# Reshaping an antibody against Mini-ribonuclease 3

An arginine projects from a helix of Mini-ribonuclease 3 from Bacillota, placing a positive charge near an acidic C-terminal tail. The binder modelled against this site is an antibody Fv. Every structure and binding outcome here is a computed estimate, and none has been measured.

Target sequence: MMDYRQINPLLLAYVGDAVFDLYVRAKLVKTMQLPVQELHKKATHYVRAAGQDAALQRLQSQLTETEAEIVRRGRNTKSRVPKNTGPAAYRRATGFEALLGWLYLTGQKARLEELLAQLAIGEEDEK

Starting antibody: VH: QVQLVQSGAEVKKPGASVKVSCKASGYTRNGKLIHWVRQAPGQGLEWMGYINPYAGTKKYNEKFRGKATMTSDTSASTAYMELSSLRSDDTAVYYCARESTKHNGFGYWGQGTTVTVSS VL: DIVMTQSPSTLSASVGDRVTITCKASQDVNNQLAWYQQKPGKAPKLLISDATSKASGVPSRFSGSGSGTEFTLTISSLQPDDFATYFCQQYGSNTWTFGQGTKLEIK

Folding the sequences together gives this model.
Amino acid sequence: MMDYRQINPLLLAYVGDAVFDLYVRAKLVKTMQLPVQELHKKATHYVRAAGQDAALQRLQSQLTETEAEIVRRGRNTKSRVPKNTGPAAYRRATGFEALLGWLYLTGQKARLEELLAQLAIGEEDEK
Amino acid sequence: QVQLVQSGAEVKKPGASVKVSCKASGYTRNGKLIHWVRQAPGQGLEWMGYINPYAGTKKYNEKFRGKATMTSDTSASTAYMELSSLRSDDTAVYYCARESTKHNGFGYWGQGTTVTVSS
Amino acid sequence: DIVMTQSPSTLSASVGDRVTITCKASQDVNNQLAWYQQKPGKAPKLLISDATSKASGVPSRFSGSGSGTEFTLTISSLQPDDFATYFCQQYGSNTWTFGQGTKLEIK
Repeated sequence: MMDYRQINPLLLAYVGDAVFDLYVRAKLVKTMQLPVQELHKKATHYVRAAGQDAALQRLQSQLTETEAEIVRRGRNTKSRVPKNTGPAAYRRATGFEALLGWLYLTGQKARLEELLAQLAIGEEDEK
Repeated sequence: QVQLVQSGAEVKKPGASVKVSCKASGYTRNGKLIHWVRQAPGQGLEWMGYINPYAGTKKYNEKFRGKATMTSDTSASTAYMELSSLRSDDTAVYYCARESTKHNGFGYWGQGTTVTVSS
Repeated sequence: DIVMTQSPSTLSASVGDRVTITCKASQDVNNQLAWYQQKPGKAPKLLISDATSKASGVPSRFSGSGSGTEFTLTISSLQPDDFATYFCQQYGSNTWTFGQGTKLEIK
């Protein structure tokens, strides 16, 4: 099994960015009957750094020790912070992507889906 | 509307066991955790643990490890909590609870199941 | 485990009063704190999530503030329906912990 300590966290985040983007787009297409331009606006809300930071905050209390360590390593990685994003939120988003990249690259498909499903993307409880 | 409907009140003798059910209805499947919370008479709220009813993953408050066993039946949209080796201090109202899609914290609660343990 | 301590334990007030209930966490929980209202014989009802966000349908007179280790629930003008017990709850750790509760009674 691949040791997460032997992979640059930014490479894990590189993969995780694509994993999350794909998941969000697929989920929105399945749950909404909207034109592509409207789906793109909704997807951007989730995949931008602030959206990823919110997702991580929602999931963090149920992460395993290994998963939490992967998130911490990704958060602590040196990188340029985008101008329109707070440094702390951006670093938390990088940690989230590193976790998703790790789960994907190690074949932990069930765990990846378990975590992402809890975000309820494109779904709302009826009142 | 999301609703959590629990099984009815139970009266048990010490040493027995009880299984409380929590059926979810009126919502889109979204992988949310079902939490269990107890409230002894005249007391506050105490978190017991959670189960992911789809993945089967669980976490127990250590205080209740060995006392409580959480299971689920995904096809029935029902979570269960079994309490074993009941004692009089297990007398309480037991709630199931869930987060909403919009808010952290427990936006949806079952009506509660009163379990009374008396000799 | 994180201990949540509420004050006061009991509060007597009149309709129209402004009341404040505080909750202290033994460790930093960021903004991961909720407030609940509970009436006798009923399940708790979520009022505030993430320290400051009102849940759906909660009257505007309720507000939450604070972060880290100190949090406050404020009711700006008490109504008869507000006499109940209030609980805070943290979810910023591996466990979920409630405060001991504050009973708000009519004076």

Residues are numbered sequentially along each chain, without an antibody numbering scheme; the target's arginine is Arg58. Each mutant is compared with the parent sequence, the best design up to that point.

## Mutant 1

Do heavy-chain Lys32→His and Asn52→Val make a weaker or stronger partner for the target? Much weaker, by prediction. Lys32 hydrogen-bonds to the backbone of target Gln118, despite lying near the like-charged Arg58, and Asn52 hydrogen-bonds to target Glu114. Histidine has less reach and valine has no polar group, so either could be at fault, but the mutant cannot be placed reliably on the target.

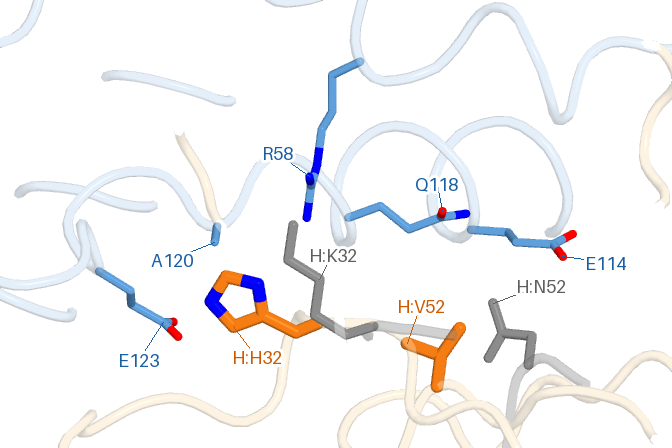
Heavy-chain Lys32→His and Asn52→Val, with old side chains gray, new ones orange and target residues, including Arg58, Glu114 and Gln118, blue. In every panel, a dashed line is a polar contact in that particular model; the text counts only contacts that most of the models share.

## Mutant 2

Imagine changing only heavy-chain Glu99→His: how would affinity compare? It is predicted to be far lower. Glu99, in CDR-H3, forms a salt bridge with target Arg58, which a mostly neutral histidine cannot replace. No dependable binding arrangement emerges, suggesting that this parent relies on the charge pair.

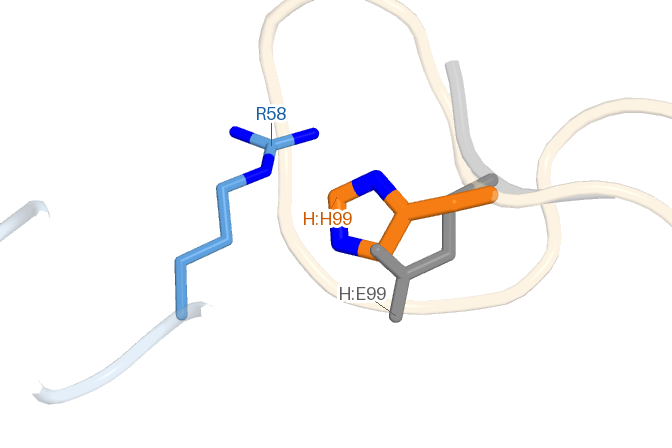
Heavy-chain Glu99→His, laid onto the parent's pose beside target Arg58.

## Mutant 3

Could heavy-chain Arg98→Gln and Glu99→Thr weaken the interaction? Yes, the expected loss is large. These neighbours form salt bridges with target Asp125 and Arg58, respectively. Removing both charges probably explains why the model finds no convincing fit, though their shares cannot be separated.

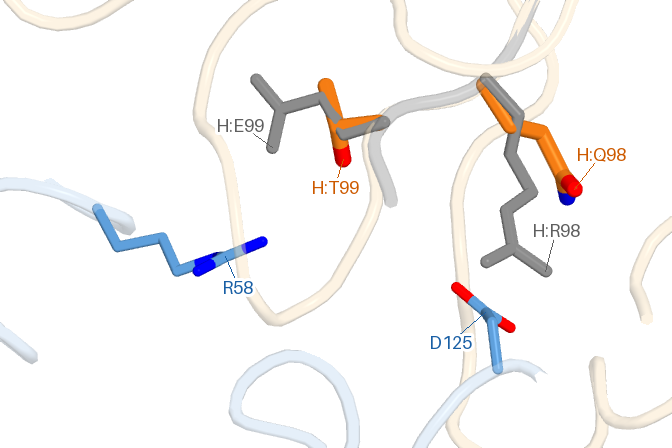
Heavy-chain Arg98→Gln and Glu99→Thr, laid onto the parent's pose near target Arg58 and Asp125.

## Mutant 4

After heavy-chain Thr57→Val and light-chain Tyr91→Val, does the antibody attach better? No, it is predicted to attach far less well. Thr57 rests against target Glu114 and hydrogen-bonds to it; valine keeps the shape but lacks the hydroxyl. Tyr91 only grazes target Ser61, though its ring may support the surrounding loops. The mutant's placement is too uncertain to show which loss matters.

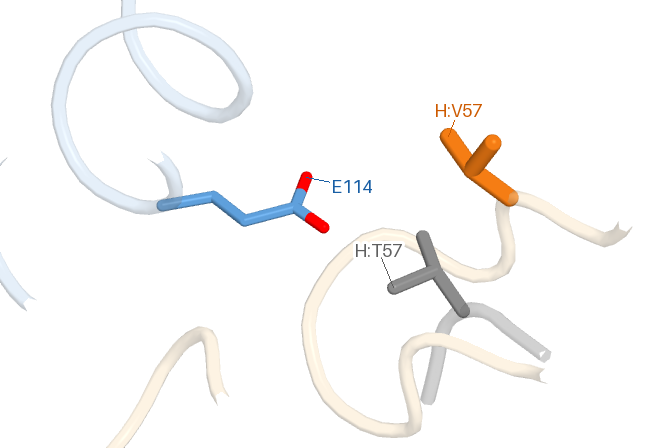
Heavy-chain Thr57→Val beside target Glu114.

## Mutant 5

True or false: heavy-chain Thr57→Arg with light-chain Ser93→Ala would favor binding? True, as computed. Arg57, in CDR-H2, replaces the hydrogen bond to target Glu114 with a salt bridge and lies against target Arg111 despite their like charges. Light-chain position 93 skims target Ser61 either way.

Elsewhere, light-chain Gln32 gains a hydrogen bond to the backbone of target Gln57, while heavy-chain Asn52 and Thr101 lose hydrogen bonds. The salt bridge is a plausible cause, but is not tested alone. Both mutations are carried forward.

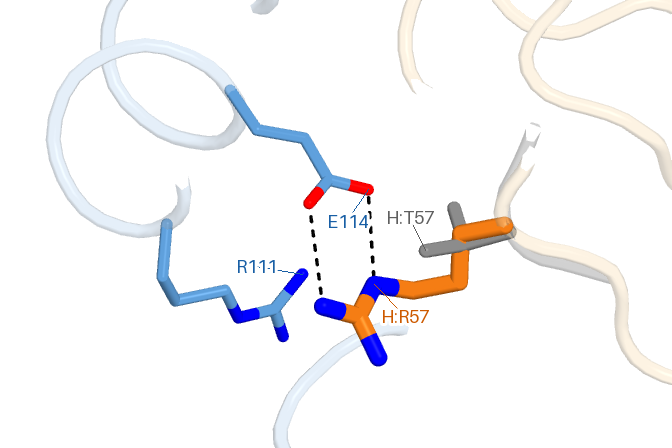
Heavy-chain Thr57→Arg with target Arg111 and Glu114.

## Mutant 6

Is binding enhanced by heavy-chain Lys32→Tyr and Arg57→Thr? No, predicted binding is essentially unaltered. Tyr32 removes a positive charge near target Arg58 and hydrogen-bonds to target Glu123 instead of the Gln118 backbone. Thr57 returns to a hydrogen bond with target Glu114. A gain at one position may offset a loss at the other, and the parent sequence stays.

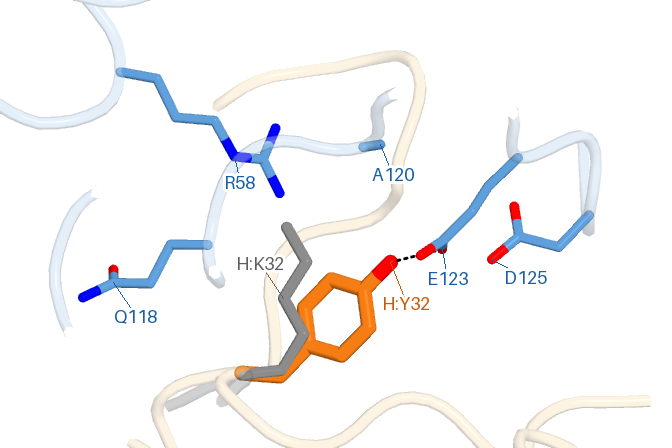
Heavy-chain Lys32→Tyr among target Arg58, Gln118 and Glu123.

## Mutant 7

Is the light-chain Gln32→Tyr mutant a weaker or stronger partner? Stronger, the prediction suggests. This CDR-L1 residue gives up its hydrogen bond to the backbone of target Gln57 and lays a ring against Gln57 and Gln60. Light-chain Asn31 and Asp50 now hydrogen-bond to target Gln57, and the heavy-chain Thr101 backbone regains target Arg58. The broader side chain may help seat these loops. Tyr32 joins the parent sequence.

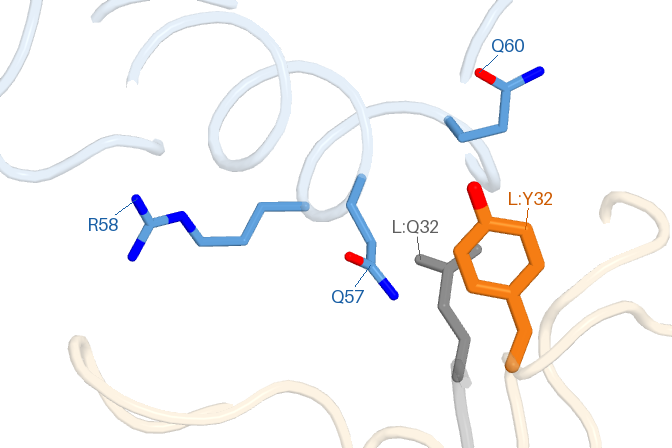
Light-chain Gln32→Tyr near target Gln57, Arg58 and Gln60.

## Mutant 8

Imagine the parent with heavy-chain Arg57→Thr and Glu99→His, plus light-chain Tyr32→Gln: how would its affinity compare? Far lower, by computation. The mutations remove the salt bridge to target Glu114 and the ring against target Gln57 and Gln60, and no trustworthy complex results. Glu99 has no consistent target contact in this parent, so its part is unclear.

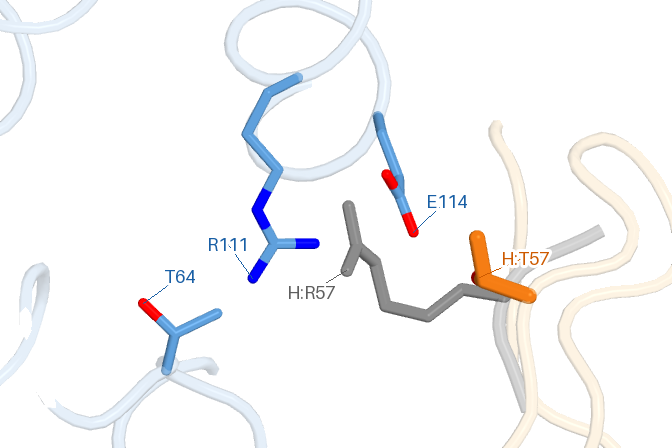
Heavy-chain Arg57→Thr, laid onto the parent's pose near target Thr64, Arg111 and Glu114.

## Mutant 9

Could heavy-chain Glu99→His and Ser100→Ile, with light-chain Tyr32→Gln, weaken the interaction? Unlikely; they are predicted to strengthen it. His99 hydrogen-bonds to target Arg58, where Glu99 had no lasting contact. Ser100 only brushes target Asp125, and Ile100 makes similarly faint contact with Asp125 and Arg58. Light-chain Gln32 still rests on target Gln57.

The antibody also shifts. Heavy-chain Lys32 trades its bond to target Gln118 for a salt bridge with Glu123, heavy-chain Arg98 pairs with target Glu126, and heavy-chain Val2 moves from target Asp125 to Glu126.

This mutant differs from mutant 8 only in having heavy-chain Arg57 and Ile100, so the value of His99 seems to depend on its surroundings. All three mutations are kept.

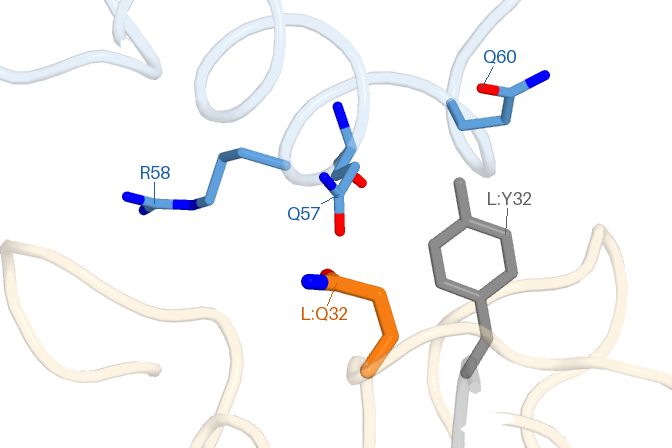
Light-chain Tyr32→Gln near target Gln57, Arg58 and Gln60.

## Mutant 10

Does the antibody attach better after heavy-chain Asn52→Ile and light-chain Trp96→Lys? No, modelled attachment is much poorer. Asn52 has only glancing contact with target Glu114 and Gln118, whereas Trp96, in CDR-L3, presses on target Ser61 and hydrogen-bonds to it. A flexible, charged lysine probably substitutes poorly for that ring, although there is no reliable structure to confirm it.

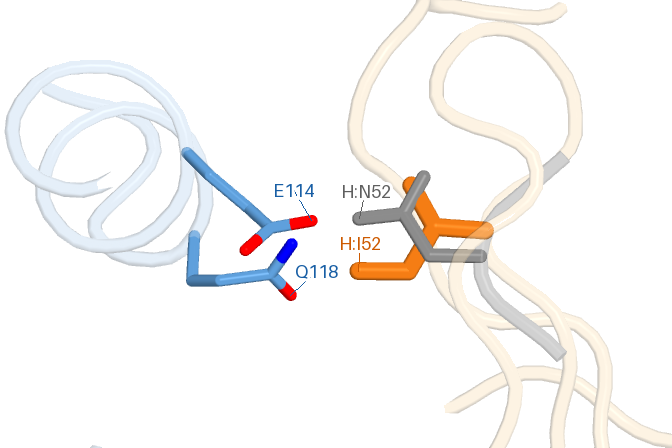
Heavy-chain Asn52→Ile beside target Glu114 and Gln118.

## Mutant 11

True or false: heavy-chain Arg29→Phe and Asn52→Ile would favor binding? False; they are predicted to disfavor it. Arg29 just reaches target Glu123, and Phe29 finds no stable partner. Ile52 settles against target Glu114, but heavy-chain Ala55 loses its contact there, and heavy-chain His99 and Tyr108 lose hydrogen bonds to target Arg58 and Glu126. The setback is smaller than in mutant 10, which shares Ile52, hinting that losing the tryptophan adds to the harm there.

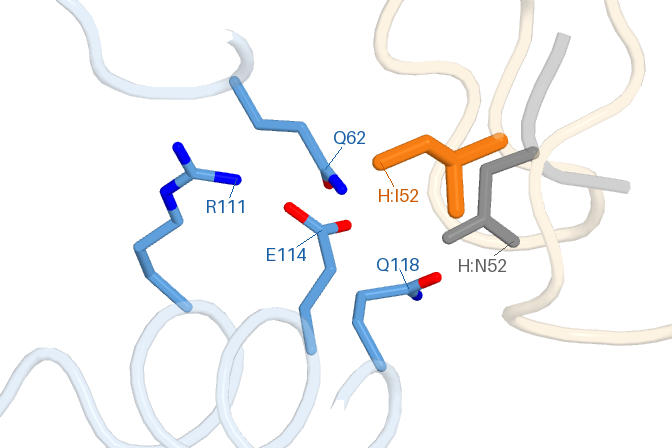
Heavy-chain Asn52→Ile among target Gln62, Arg111, Glu114 and Gln118.

## Mutant 12

Is binding enhanced by heavy-chain Gly31→Asn and Leu33→His? No, it is diminished in the prediction. Both CDR-H1 positions keep their contact with target Gln118, while Asn31 adds packing against target Ala117 and His33 hydrogen-bonds to target Gln62 and Gln118. However, heavy-chain Val2 and Arg98 release target Glu126, and the heavy-chain Lys102 backbone releases target Asp125. The local gains seem to cost grip on the tail.

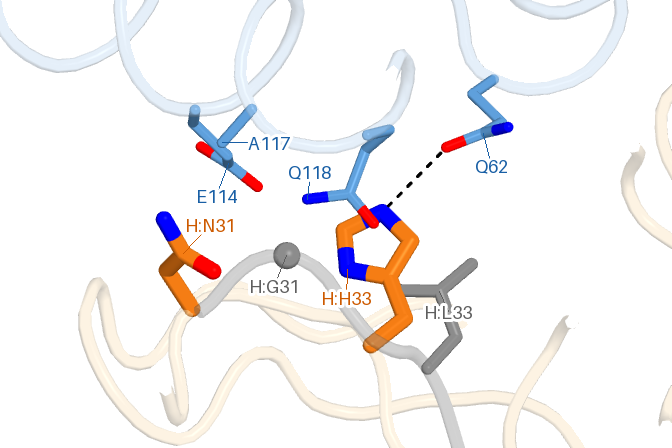
Heavy-chain Gly31→Asn and Leu33→His near target Gln62, Ala117 and Gln118.

## Mutant 13

Do heavy-chain Ile100→Arg and Thr101→Arg make a weaker or stronger partner? Weaker, the model indicates. Thr101 nestles against the target's tail and hydrogen-bonds to Glu126. Arg101 forms salt bridges with target Glu123 and Glu126, while Arg100 hardly engages. Meanwhile, heavy-chain Lys32 loses its bridge to target Glu123, and heavy-chain Tyr108 loses a hydrogen bond to target Glu126. Arg101 may simply compete for acids that already have partners.

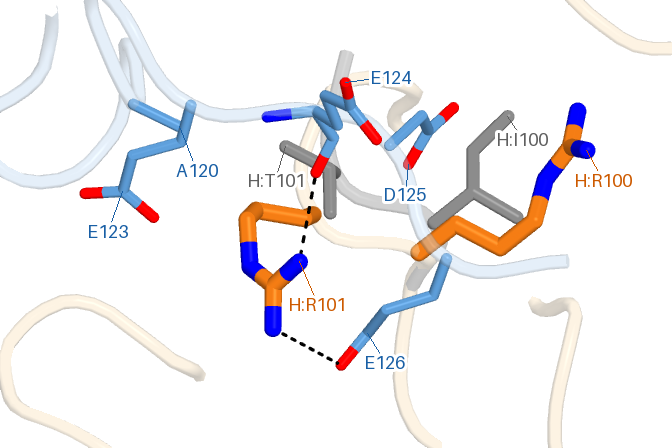
Heavy-chain Ile100→Arg and Thr101→Arg alongside target Glu123, Glu124, Asp125 and Glu126.

## Mutant 14

Imagine heavy-chain Arg98→Asn and Tyr108→Lys together with light-chain Ala93→His: how would affinity compare? It is expected to be lower. Asn98 loses the salt bridge to target Glu126, and Lys108 scarcely reaches that residue, which tyrosine both covers and hydrogen-bonds. His93, like alanine, remains marginal at target Ser61. Heavy-chain Lys32 switches from target Glu123 to Glu126, apparently without making up the loss.

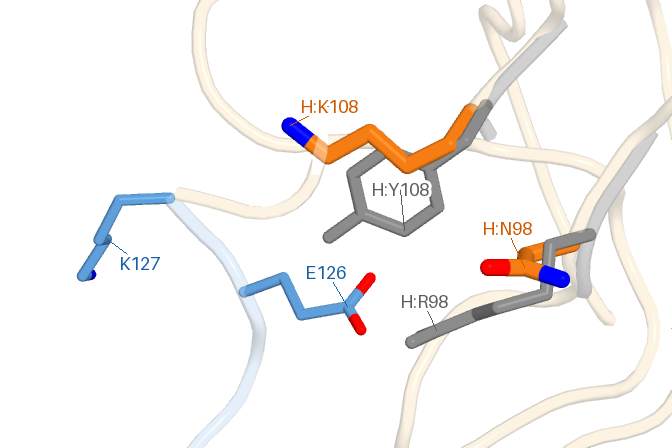
Heavy-chain Arg98→Asn and Tyr108→Lys near target Glu126 and Lys127.

## Mutant 15

Could heavy-chain Leu33→Ala weaken the interaction? Yes, it is predicted to weaken it greatly. Leu33 sits against target Gln118, and with alanine there the model reaches no credible arrangement. Since this is the only mutation, leucine's bulk appears important, whether for filling the interface or for supporting nearby loops.

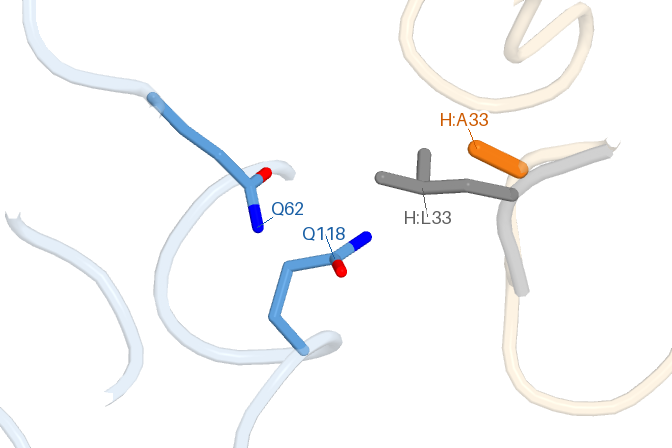
Heavy-chain Leu33→Ala, laid onto the parent's pose near target Gln62 and Gln118.

## What does this target want from a binder?

The best design is mutant 9, predicted to bind far better than the start, with moderate confidence in its modelled interface. It carries heavy-chain Thr57→Arg, Glu99→His and Ser100→Ile, and light-chain Ser93→Ala.

Final antibody: VH: QVQLVQSGAEVKKPGASVKVSCKASGYTRNGKLIHWVRQAPGQGLEWMGYINPYAGRKKYNEKFRGKATMTSDTSASTAYMELSSLRSDDTAVYYCARHITKHNGFGYWGQGTTVTVSS VL: DIVMTQSPSTLSASVGDRVTITCKASQDVNNQLAWYQQKPGKAPKLLISDATSKASGVPSRFSGSGSGTEFTLTISSLQPDDFATYFCQQYGANTWTFGQGTKLEIK

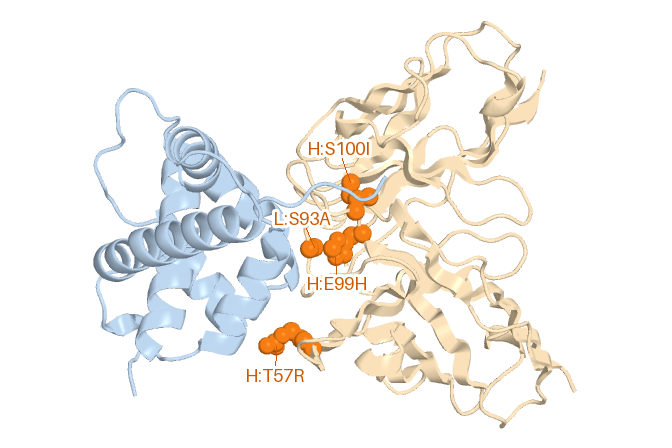
The final complex, with the target pale blue, the antibody pale orange and side chains that differ from the start as orange spheres.

The predictions favor well-placed positive charges: heavy-chain Arg57, Lys32 and Arg98 pair with target Glu114, Glu123 and Glu126, respectively. The small, polar heavy-chain Thr101 and aromatic Tyr108 add to the hold on the tail. Target Arg58 is met by hydrogen bonds from heavy-chain His99, Asn104 and the CDR-H3 backbone, though His99 succeeds only in designs that also have Arg57 and Ile100. Against the helices, the models favor bulk, with heavy-chain Leu33 on target Gln118 and probably light-chain Trp96 on target Ser61.

The predictions argue against shrinking that leucine, stripping target Glu126 of its partners or crowding more arginines into CDR-H3. Hydrophobic residues at heavy-chain position 52 also fare poorly, though never tried alone. New contacts are not enough in themselves, since they can displace ones that matter more.